Minibinder variants against the Stf side tail fibre of bacteriophage lambda

The target is side tail fibre-repeat-2 of Stf from bacteriophage lambda.

Target sequence: MATTVYKVLAQTGSSGSTGNGSATLTAVTNTNLYTVPSATSAILSTIIICNQASAAATYRIAIRPAGAAVATQHWIVYGATVAASDSTALTLGITLATTDVVTVYASAATMSFSLYGTELS

Starting minibinder: SRIPGPSEAQRERYVRIMLDALARELAKRPSPGKRNYWIRLYRRSLRRHYASPEHERRGEAEFERIVQ

Folding the sequences together gives this model.
């Protein structure tokens, strides 16, 4: 049995991204943060949203079953605010299936998203 | 532990997401071993998110329908 160790699964910001299926963040654009790998379950613990700008910015988070095109029911956050030079954390604690996608949207390029959790295969 | 837990509204949403994901995985007719693995994994996560006894009753009923 593999040891379950929570780790950074994916990160994205305007200068780059890491994680399976993640893309570099583009403001005012749906940006994929993480795709659950094949033959894998993912436990998503926490997502941290950081706003590096001197002005408040907003974000959205969608969970897209099996990578389905974005639809209204996929959004778990739609337009929440992070104050200037601040960050917030959203507790998830959810299990996702292979090919499910976490998609984010930032109103400003100065935002970044970090997804923490573990993968089980 | 310093991060606040999900709200009741978030828990409702998360449970819906996980029940739908489990249904999709079981519809693929996984092998018996994989099937049992998925069922145990999801049940554990679901039970952490029920927001009330009423939500638990509804969620467990749907879970049972999915795994039949």
């Amino acid at each position: 049995m593999a040891t379950t160790v929570y780790k950074v699964l994916a990160q994205t910001g305007s200068s780059g991204s890491t994680g399976n299926g993640s893309a570099t963040l583009t403001a005012v654009t749906n940006t994929n943060l993480y795709t659950v790998p094949s033959a894998t379950s993912a436990i998503l613990s926490t997502i941290i949203i950081c706003n590096q700008a001197s002005a408040a910015a907003t974000y959205r988070i969608a969970i897209r079953p099996a990578g389905a095109a974005v639809a209204t029911q996929h959004w778990i956050v739609y337009g929440a605010t992070v104050a200037a030079s601040d960050s917030t954390a959203l507790t998830l604690g959810i299990t996702l299936a292979t090919t499910d996608v976490v998609t984010v949207y930032a109103s400003a390029a100065t935002m970044s998203f970090s997804l923490y959790g573990t993968e089980l295969s | 532990s310093r991060i606040p837990g999900p709200s009741e509204a978030q828990r409702e949403r998360y449970v819906r997401i996980m029940l739908d994901a489990l249904a999709r995985e079981l519809a693929k007719r996984p092998s018996p071993g994989k099937r049992n693995y998925w069922i145990r994994l999801y049940r554990r996560s679901l039970r952490r998110h029920y927001a009330s006894p009423e939500h638990e009753r509804r969620g467990e009923a749907e879970f049972e329908r999915i795994v039949q």

All structures and binding effects described here are computed predictions that only experiments could confirm.

Met18Phe, in the binder's first helix, comes out far behind the starting design in the prediction. Met18 lies against target Ile94 and Thr95, whereas the variant cannot be placed reliably on the target. Both side chains are hydrophobic, so the difficulty may be shape: a rigid ring cannot adapt as methionine does.

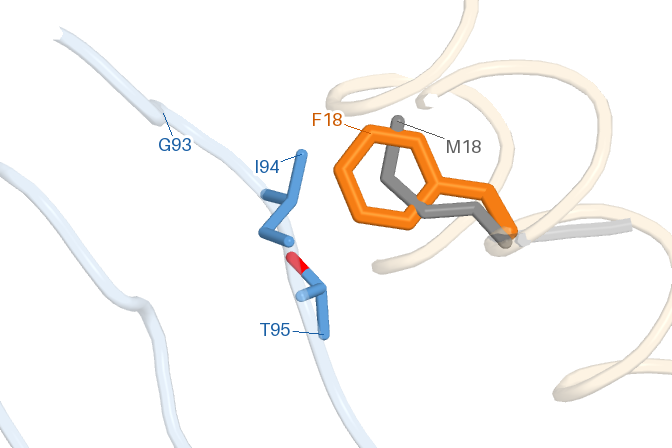
Met18Phe is overlaid on the earlier pose, with the old side chain gray, the new one orange, and target Gly93, Ile94 and Thr95 blue. These views use one predicted model apiece and draw its polar contacts as dashes; a bond that most other predictions lack is treated as absent in the text.

Leu41Tyr, in the second helix, is inferior to the starting design by the score. The leucine packs against target Thr95 and Leu120, and with tyrosine the binding mode becomes uncertain. A larger side chain with a polar tip probably suits this patch less well.

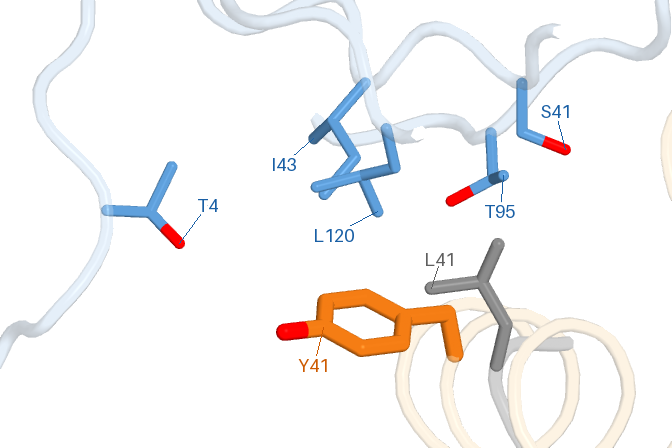
Leu41Tyr is shown with target Ser41, Ile43, Thr95 and Leu120.

With Met18Asp, the modelled interaction gets weaker than in the starting design. No dependable pose emerges. Aspartate is short and charged, so it is unlikely to reproduce methionine's packing against target Ile94 and Thr95 and would be costly to bury there.

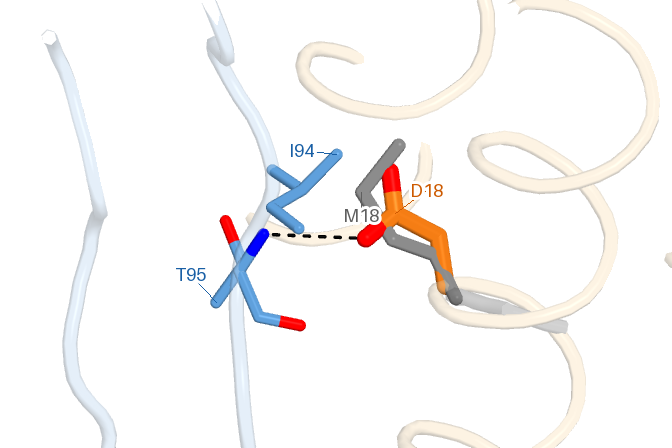
Met18Asp appears beside target Ile94 and Thr95.

Arg24Lys/Tyr42Leu is predicted to weaken binding greatly. In the starting design, Arg24 of the first helix rests on target Pro65 and forms a salt bridge with target Asp100. Binder Tyr42, in the second helix, contacts target Thr95 and hydrogen-bonds to the backbone of target Ala97. Lysine keeps the charge with less reach, and leucine has no hydroxyl. The variant's placement is uncertain, and the two effects cannot be separated here.

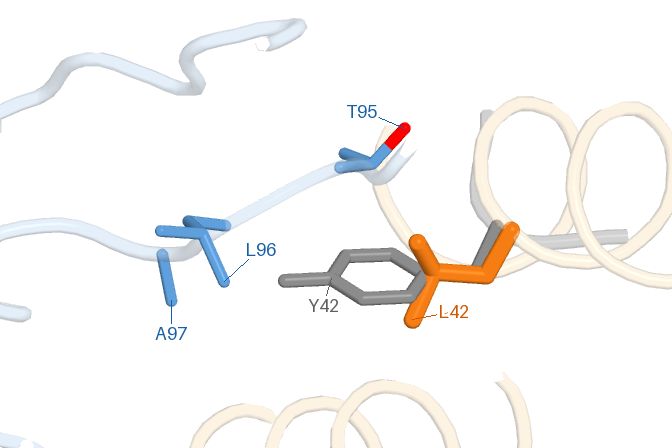
The Tyr42Leu mutation of this pair is overlaid on the earlier pose near target Thr95, Leu96 and Ala97.

Tyr14Glu makes the modelled interface deteriorate sharply from the starting design. This first-helix tyrosine packs against target Ile76, Leu92 and Ile94 and hydrogen-bonds to the backbone of target Thr91. The variant has no well-defined pose, plausibly because a carboxylate is a poor partner for these hydrophobic side chains.

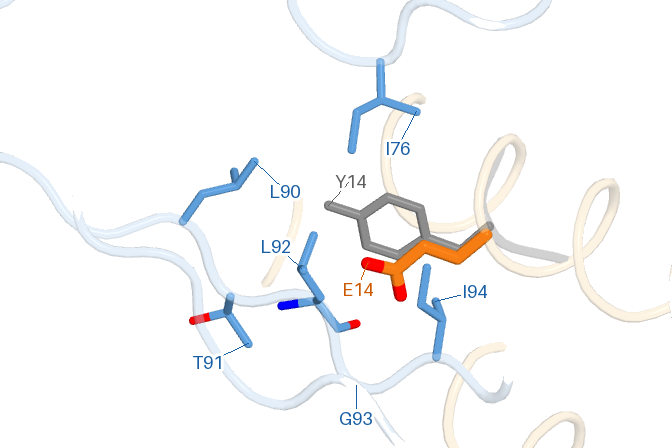
Tyr14Glu is superimposed on the earlier pose among target Ile76, Thr91, Leu92 and Ile94.

Trp38Leu, in the second helix, comes out far ahead of the starting design in the prediction. Tryptophan packs against target Ser41, which leucine only grazes. Binder Pro4 and Tyr14 also lose their hydrogen bonds to target Thr91, and binder His49 stops packing against target Gly93. These losses do not explain the gain, though the smaller, helix-favoring leucine may be easier to accommodate. This variant becomes the current lead.

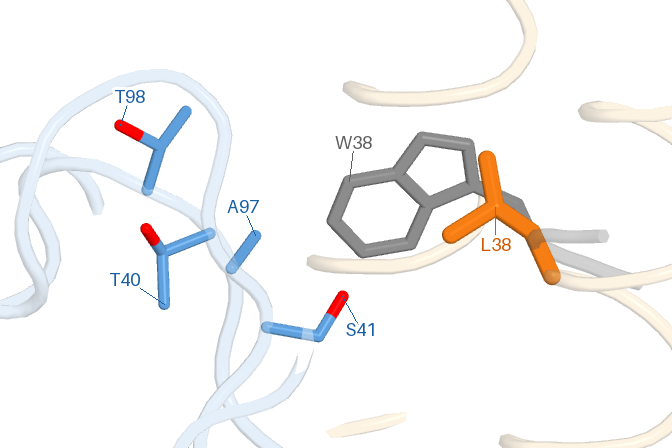
Trp38Leu is drawn with target Thr40, Ser41, Ala97 and Thr98.

Added to the current lead, Tyr42Leu is far inferior by the score. The model no longer settles on a binding mode, so this mutation is damaging even with binder Arg24 intact. The likely reason is that leucine offers neither the ring that covers target Thr95 nor a hydroxyl for the backbone of target Ala97.

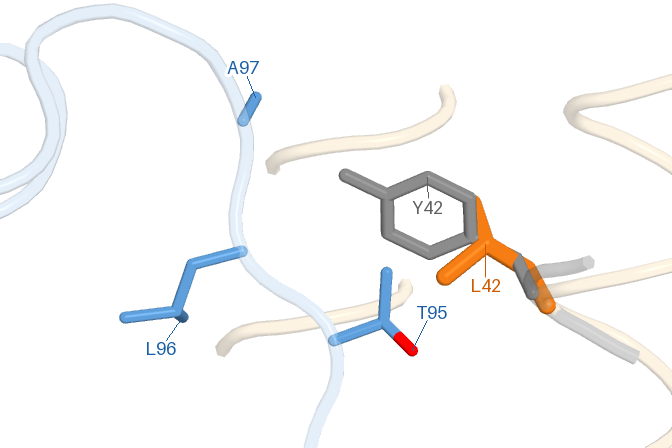
Tyr42Leu is laid over the earlier pose beside target Thr95, Leu96 and Ala97.

Leu41Arg falls behind the current lead in the prediction. Arginine keeps the contact with target Leu120 but exchanges target Thr95 for Ile43, while binder Tyr37 gains a contact with target Leu120. Taken with the tyrosine result, this suggests that binder position 41 prefers a compact, nonpolar side chain.

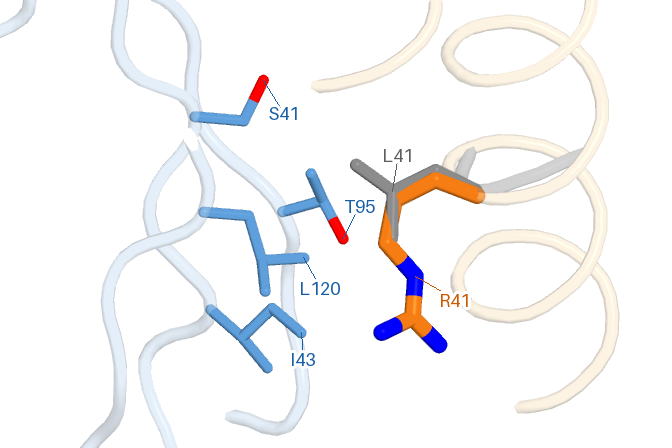
Leu41Arg appears with target Ser41, Ile43, Thr95 and Leu120.

With Tyr14Phe, the modelled interaction gets much weaker. The ring still meets target Ile76, Leu92 and Ile94, and binder Glu25, Tyr37 and His49 even gain contacts. The mutation removes only the hydroxyl, which points to a role for that group. However, Tyr14 makes no hydrogen bond to the target in the current lead, so the contacts leave the result unexplained.

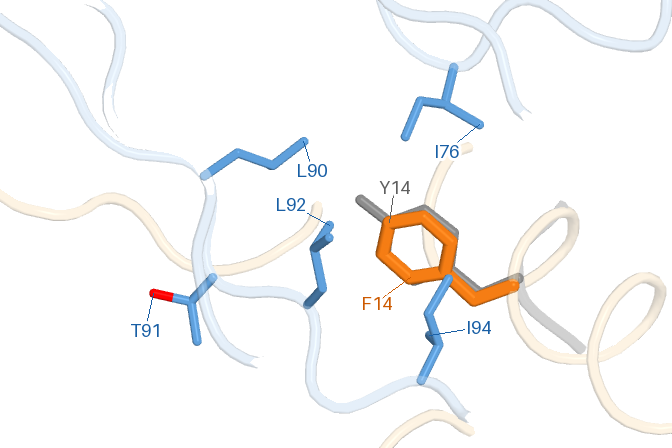
Tyr14Phe is shown among target Ile76, Thr91, Leu92 and Ile94.

Arg13Trp, in the first helix, is predicted to weaken binding substantially. In the current lead, the arginine lies against target Gln73 and hydrogen-bonds to its backbone, while tryptophan finds no lasting partner. The binder shifts, separating its Tyr14 from target Ile76 and breaking the bond from its His49 to the backbone of target Gly93. The bulky indole may disturb how the binder sits.

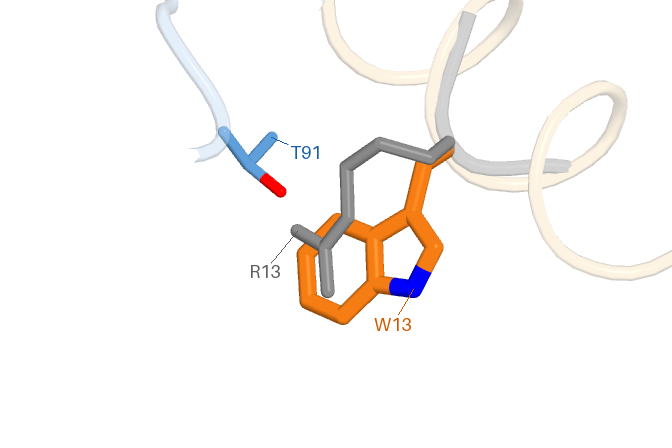
Arg13Trp is shown with target Thr91, with the earlier binder superimposed on the new pose.

Tyr14Ile/Tyr42Asp comes out far behind the current lead in the prediction. It removes the ring facing target Ile76, Leu92 and Ile94 together with the tyrosine engaging target Thr95 and Ala97, and no reliable complex results. Both binder positions are sensitive to single mutations, so either change could contribute.

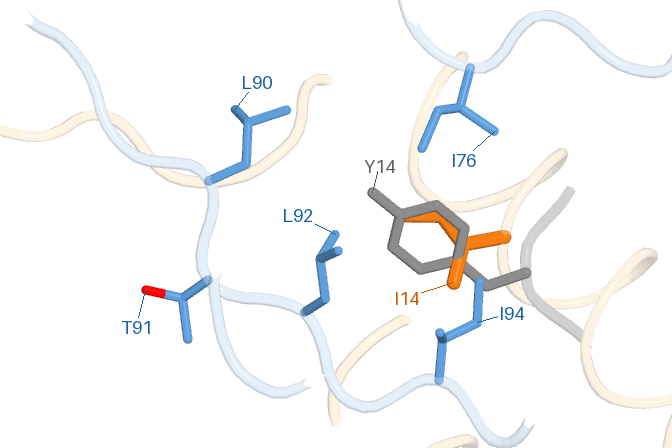
The Tyr14Ile mutation of this pair is drawn with target Ile76, Thr91, Leu92 and Ile94.

With His49Tyr, in the second helix, the modelled interface deteriorates markedly. Histidine hydrogen-bonds to the backbone of both target Leu92 and Gly93. Tyrosine keeps only the first bond, while packing against target Leu92, Gly93 and Ile94. The added contact does not compensate, perhaps because the smaller imidazole fits this stretch of backbone more closely.

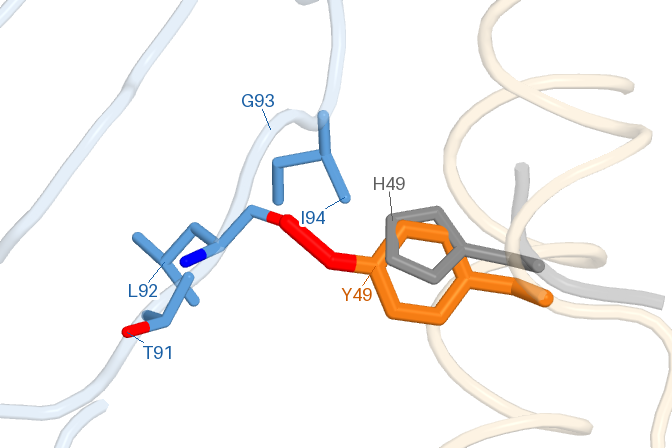
His49Tyr appears alongside target Thr91, Leu92, Gly93 and Ile94.

Glu25Gln, in the first helix, is inferior to the current lead by the score. Glutamine retains the packing against target Ala97 and adds a hydrogen bond to target Ser41, so the contacts do not account for the decline. The lost negative charge may matter, possibly within the arginine-rich binder itself.

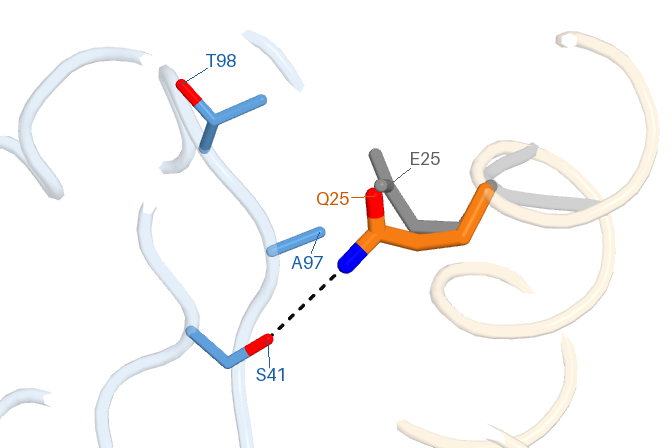
Glu25Gln is shown near target Ser41, Ala97 and Thr98.

Met18His makes the modelled interaction much weaker. Histidine keeps methionine's contacts with target Ile94 and Thr95 and hydrogen-bonds to both the backbone and side chain of that threonine. Binder Tyr37 gains a contact with target Leu120, but binder Tyr42 loses its bond to the backbone of target Ala97. As with phenylalanine and aspartate, the result suggests that a flexible, nonpolar chain fits best here.

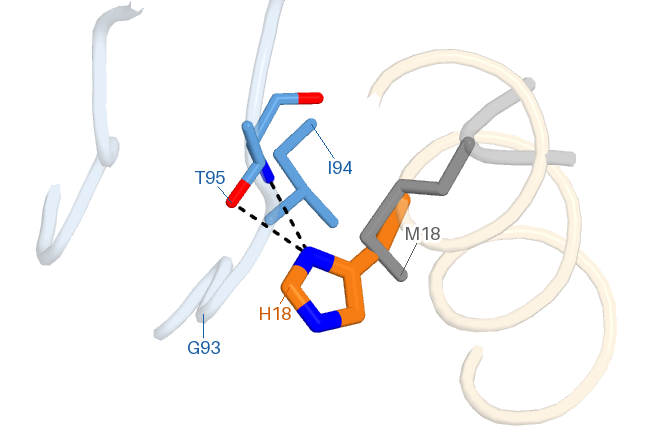
Met18His is drawn beside target Gly93, Ile94 and Thr95.

Pro6Leu, in the binder's N-terminal loop, is predicted to strengthen binding. Proline only brushes target Thr91, whereas leucine packs against it, and binder Tyr14 regains its bond to that residue's backbone. Binder Ile3 moves from target Ala89 to Gly93, and binder His49 trades its bond to that glycine for packing. Leucine's longer reach may seat the loop better. The current lead now carries Pro6Leu/Trp38Leu.

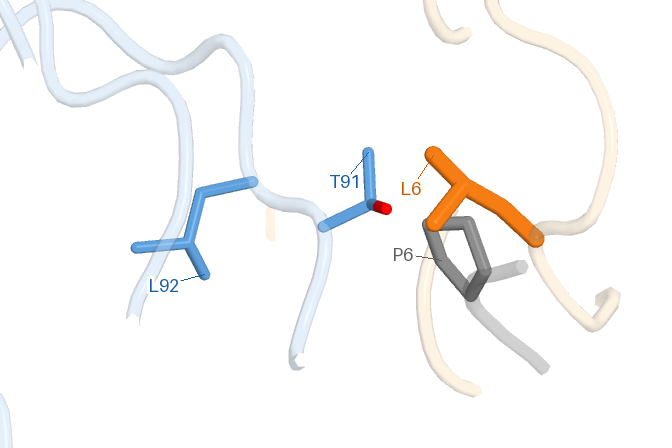
Pro6Leu appears next to target Thr91 and Leu92.

With Arg13Gly/Tyr37Arg, the modelled interface improves over the current lead. Binder Arg13 gives up a hydrogen bond, here to the backbone of target Trp75, and the second-helix Tyr37 gives up marginal contacts with target Met1 and Leu120. Neither new residue engages the target consistently, although binder Leu41 gains packing against target Ile43. The benefit may be indirect and cannot be assigned to either mutation. Both are carried forward.

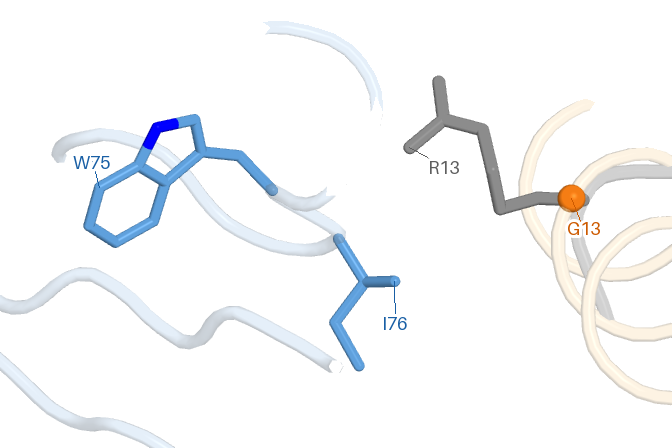
The Arg13Gly mutation of this pair is shown with target Trp75 and Ile76.

Tyr14His is far inferior to the current lead by the score. Histidine still touches target Leu92 and Ile94 but lacks tyrosine's hydrogen bond to the backbone of target Thr91. Binder Ile3 replaces Leu6 against that threonine, and binder His49 loses target Ile94 while bonding to the backbone of target Gly93. The shorter side chain probably cannot provide both the packing and the polar reach of tyrosine.

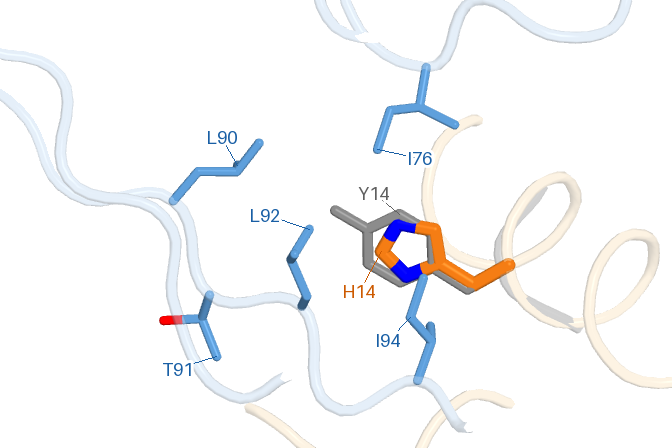
Tyr14His is drawn among target Ile76, Thr91, Leu92 and Ile94.

Arg44Pro, in the second helix, comes out about level with the current lead in the prediction. Neither residue makes a persistent contact with the target, which may explain the tolerance, although proline usually destabilizes a helix. The mutation is not retained.

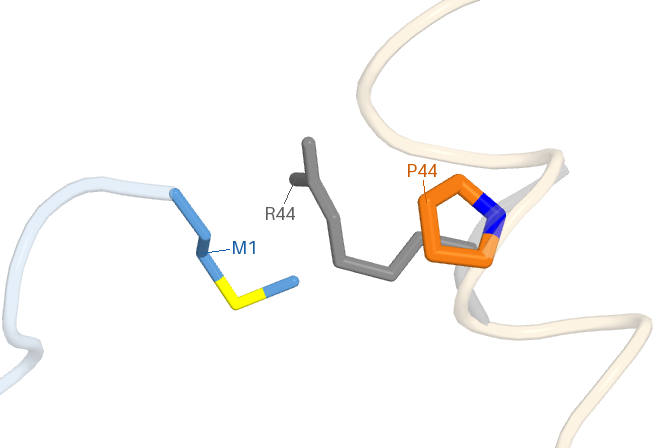
Arg44Pro is shown with target Met1.

The best design overall carries Pro6Leu/Arg13Gly/Tyr37Arg/Trp38Leu. It comes out far ahead of the starting design in the prediction, and its interface is modelled with confidence.

Final sequence: SRIPGLSEAQREGYVRIMLDALARELAKRPSPGKRNRLIRLYRRSLRRHYASPEHERRGEAEFERIVQ

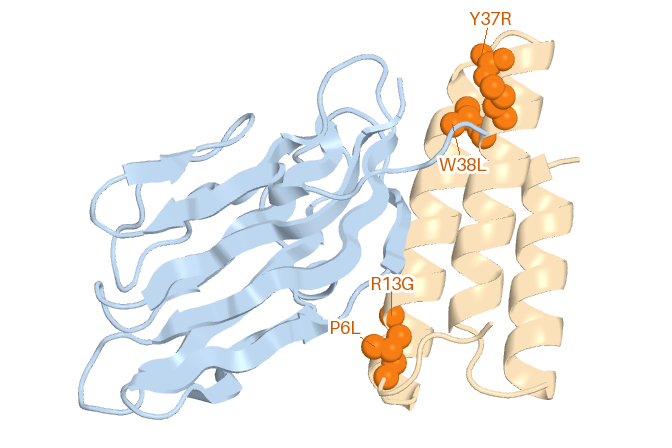
The whole final complex is shown with the target pale blue, the binder pale orange, and side chains that differ from the start as orange spheres.

The predictions favor a binder that covers target Thr91 through Ala97 with nonpolar packing and hydrogen bonds to the backbone. The binder positions carrying this interface prefer tyrosine at 14 and 42, flexible methionine at 18, compact leucine at 41 and histidine at 49. Leucine is favored over proline at 6 and over tryptophan at 38, and glutamate over glutamine at 25. Binder Ile3, Ile17, Arg24 and Ser45 add contacts with target Gly93, Ile63, Asp100 and Thr95, respectively, though none is tested alone. Glycine at binder position 13 and arginine at 37 are supported only as a pair.

In the binder, the predictions argue against replacing either key tyrosine, placing rings or charges at 18 or 41, and introducing tryptophan at 13 or tyrosine at 49. Extra contacts alone are a poor guide against this target, since several variants gain them and are still predicted to bind more weakly.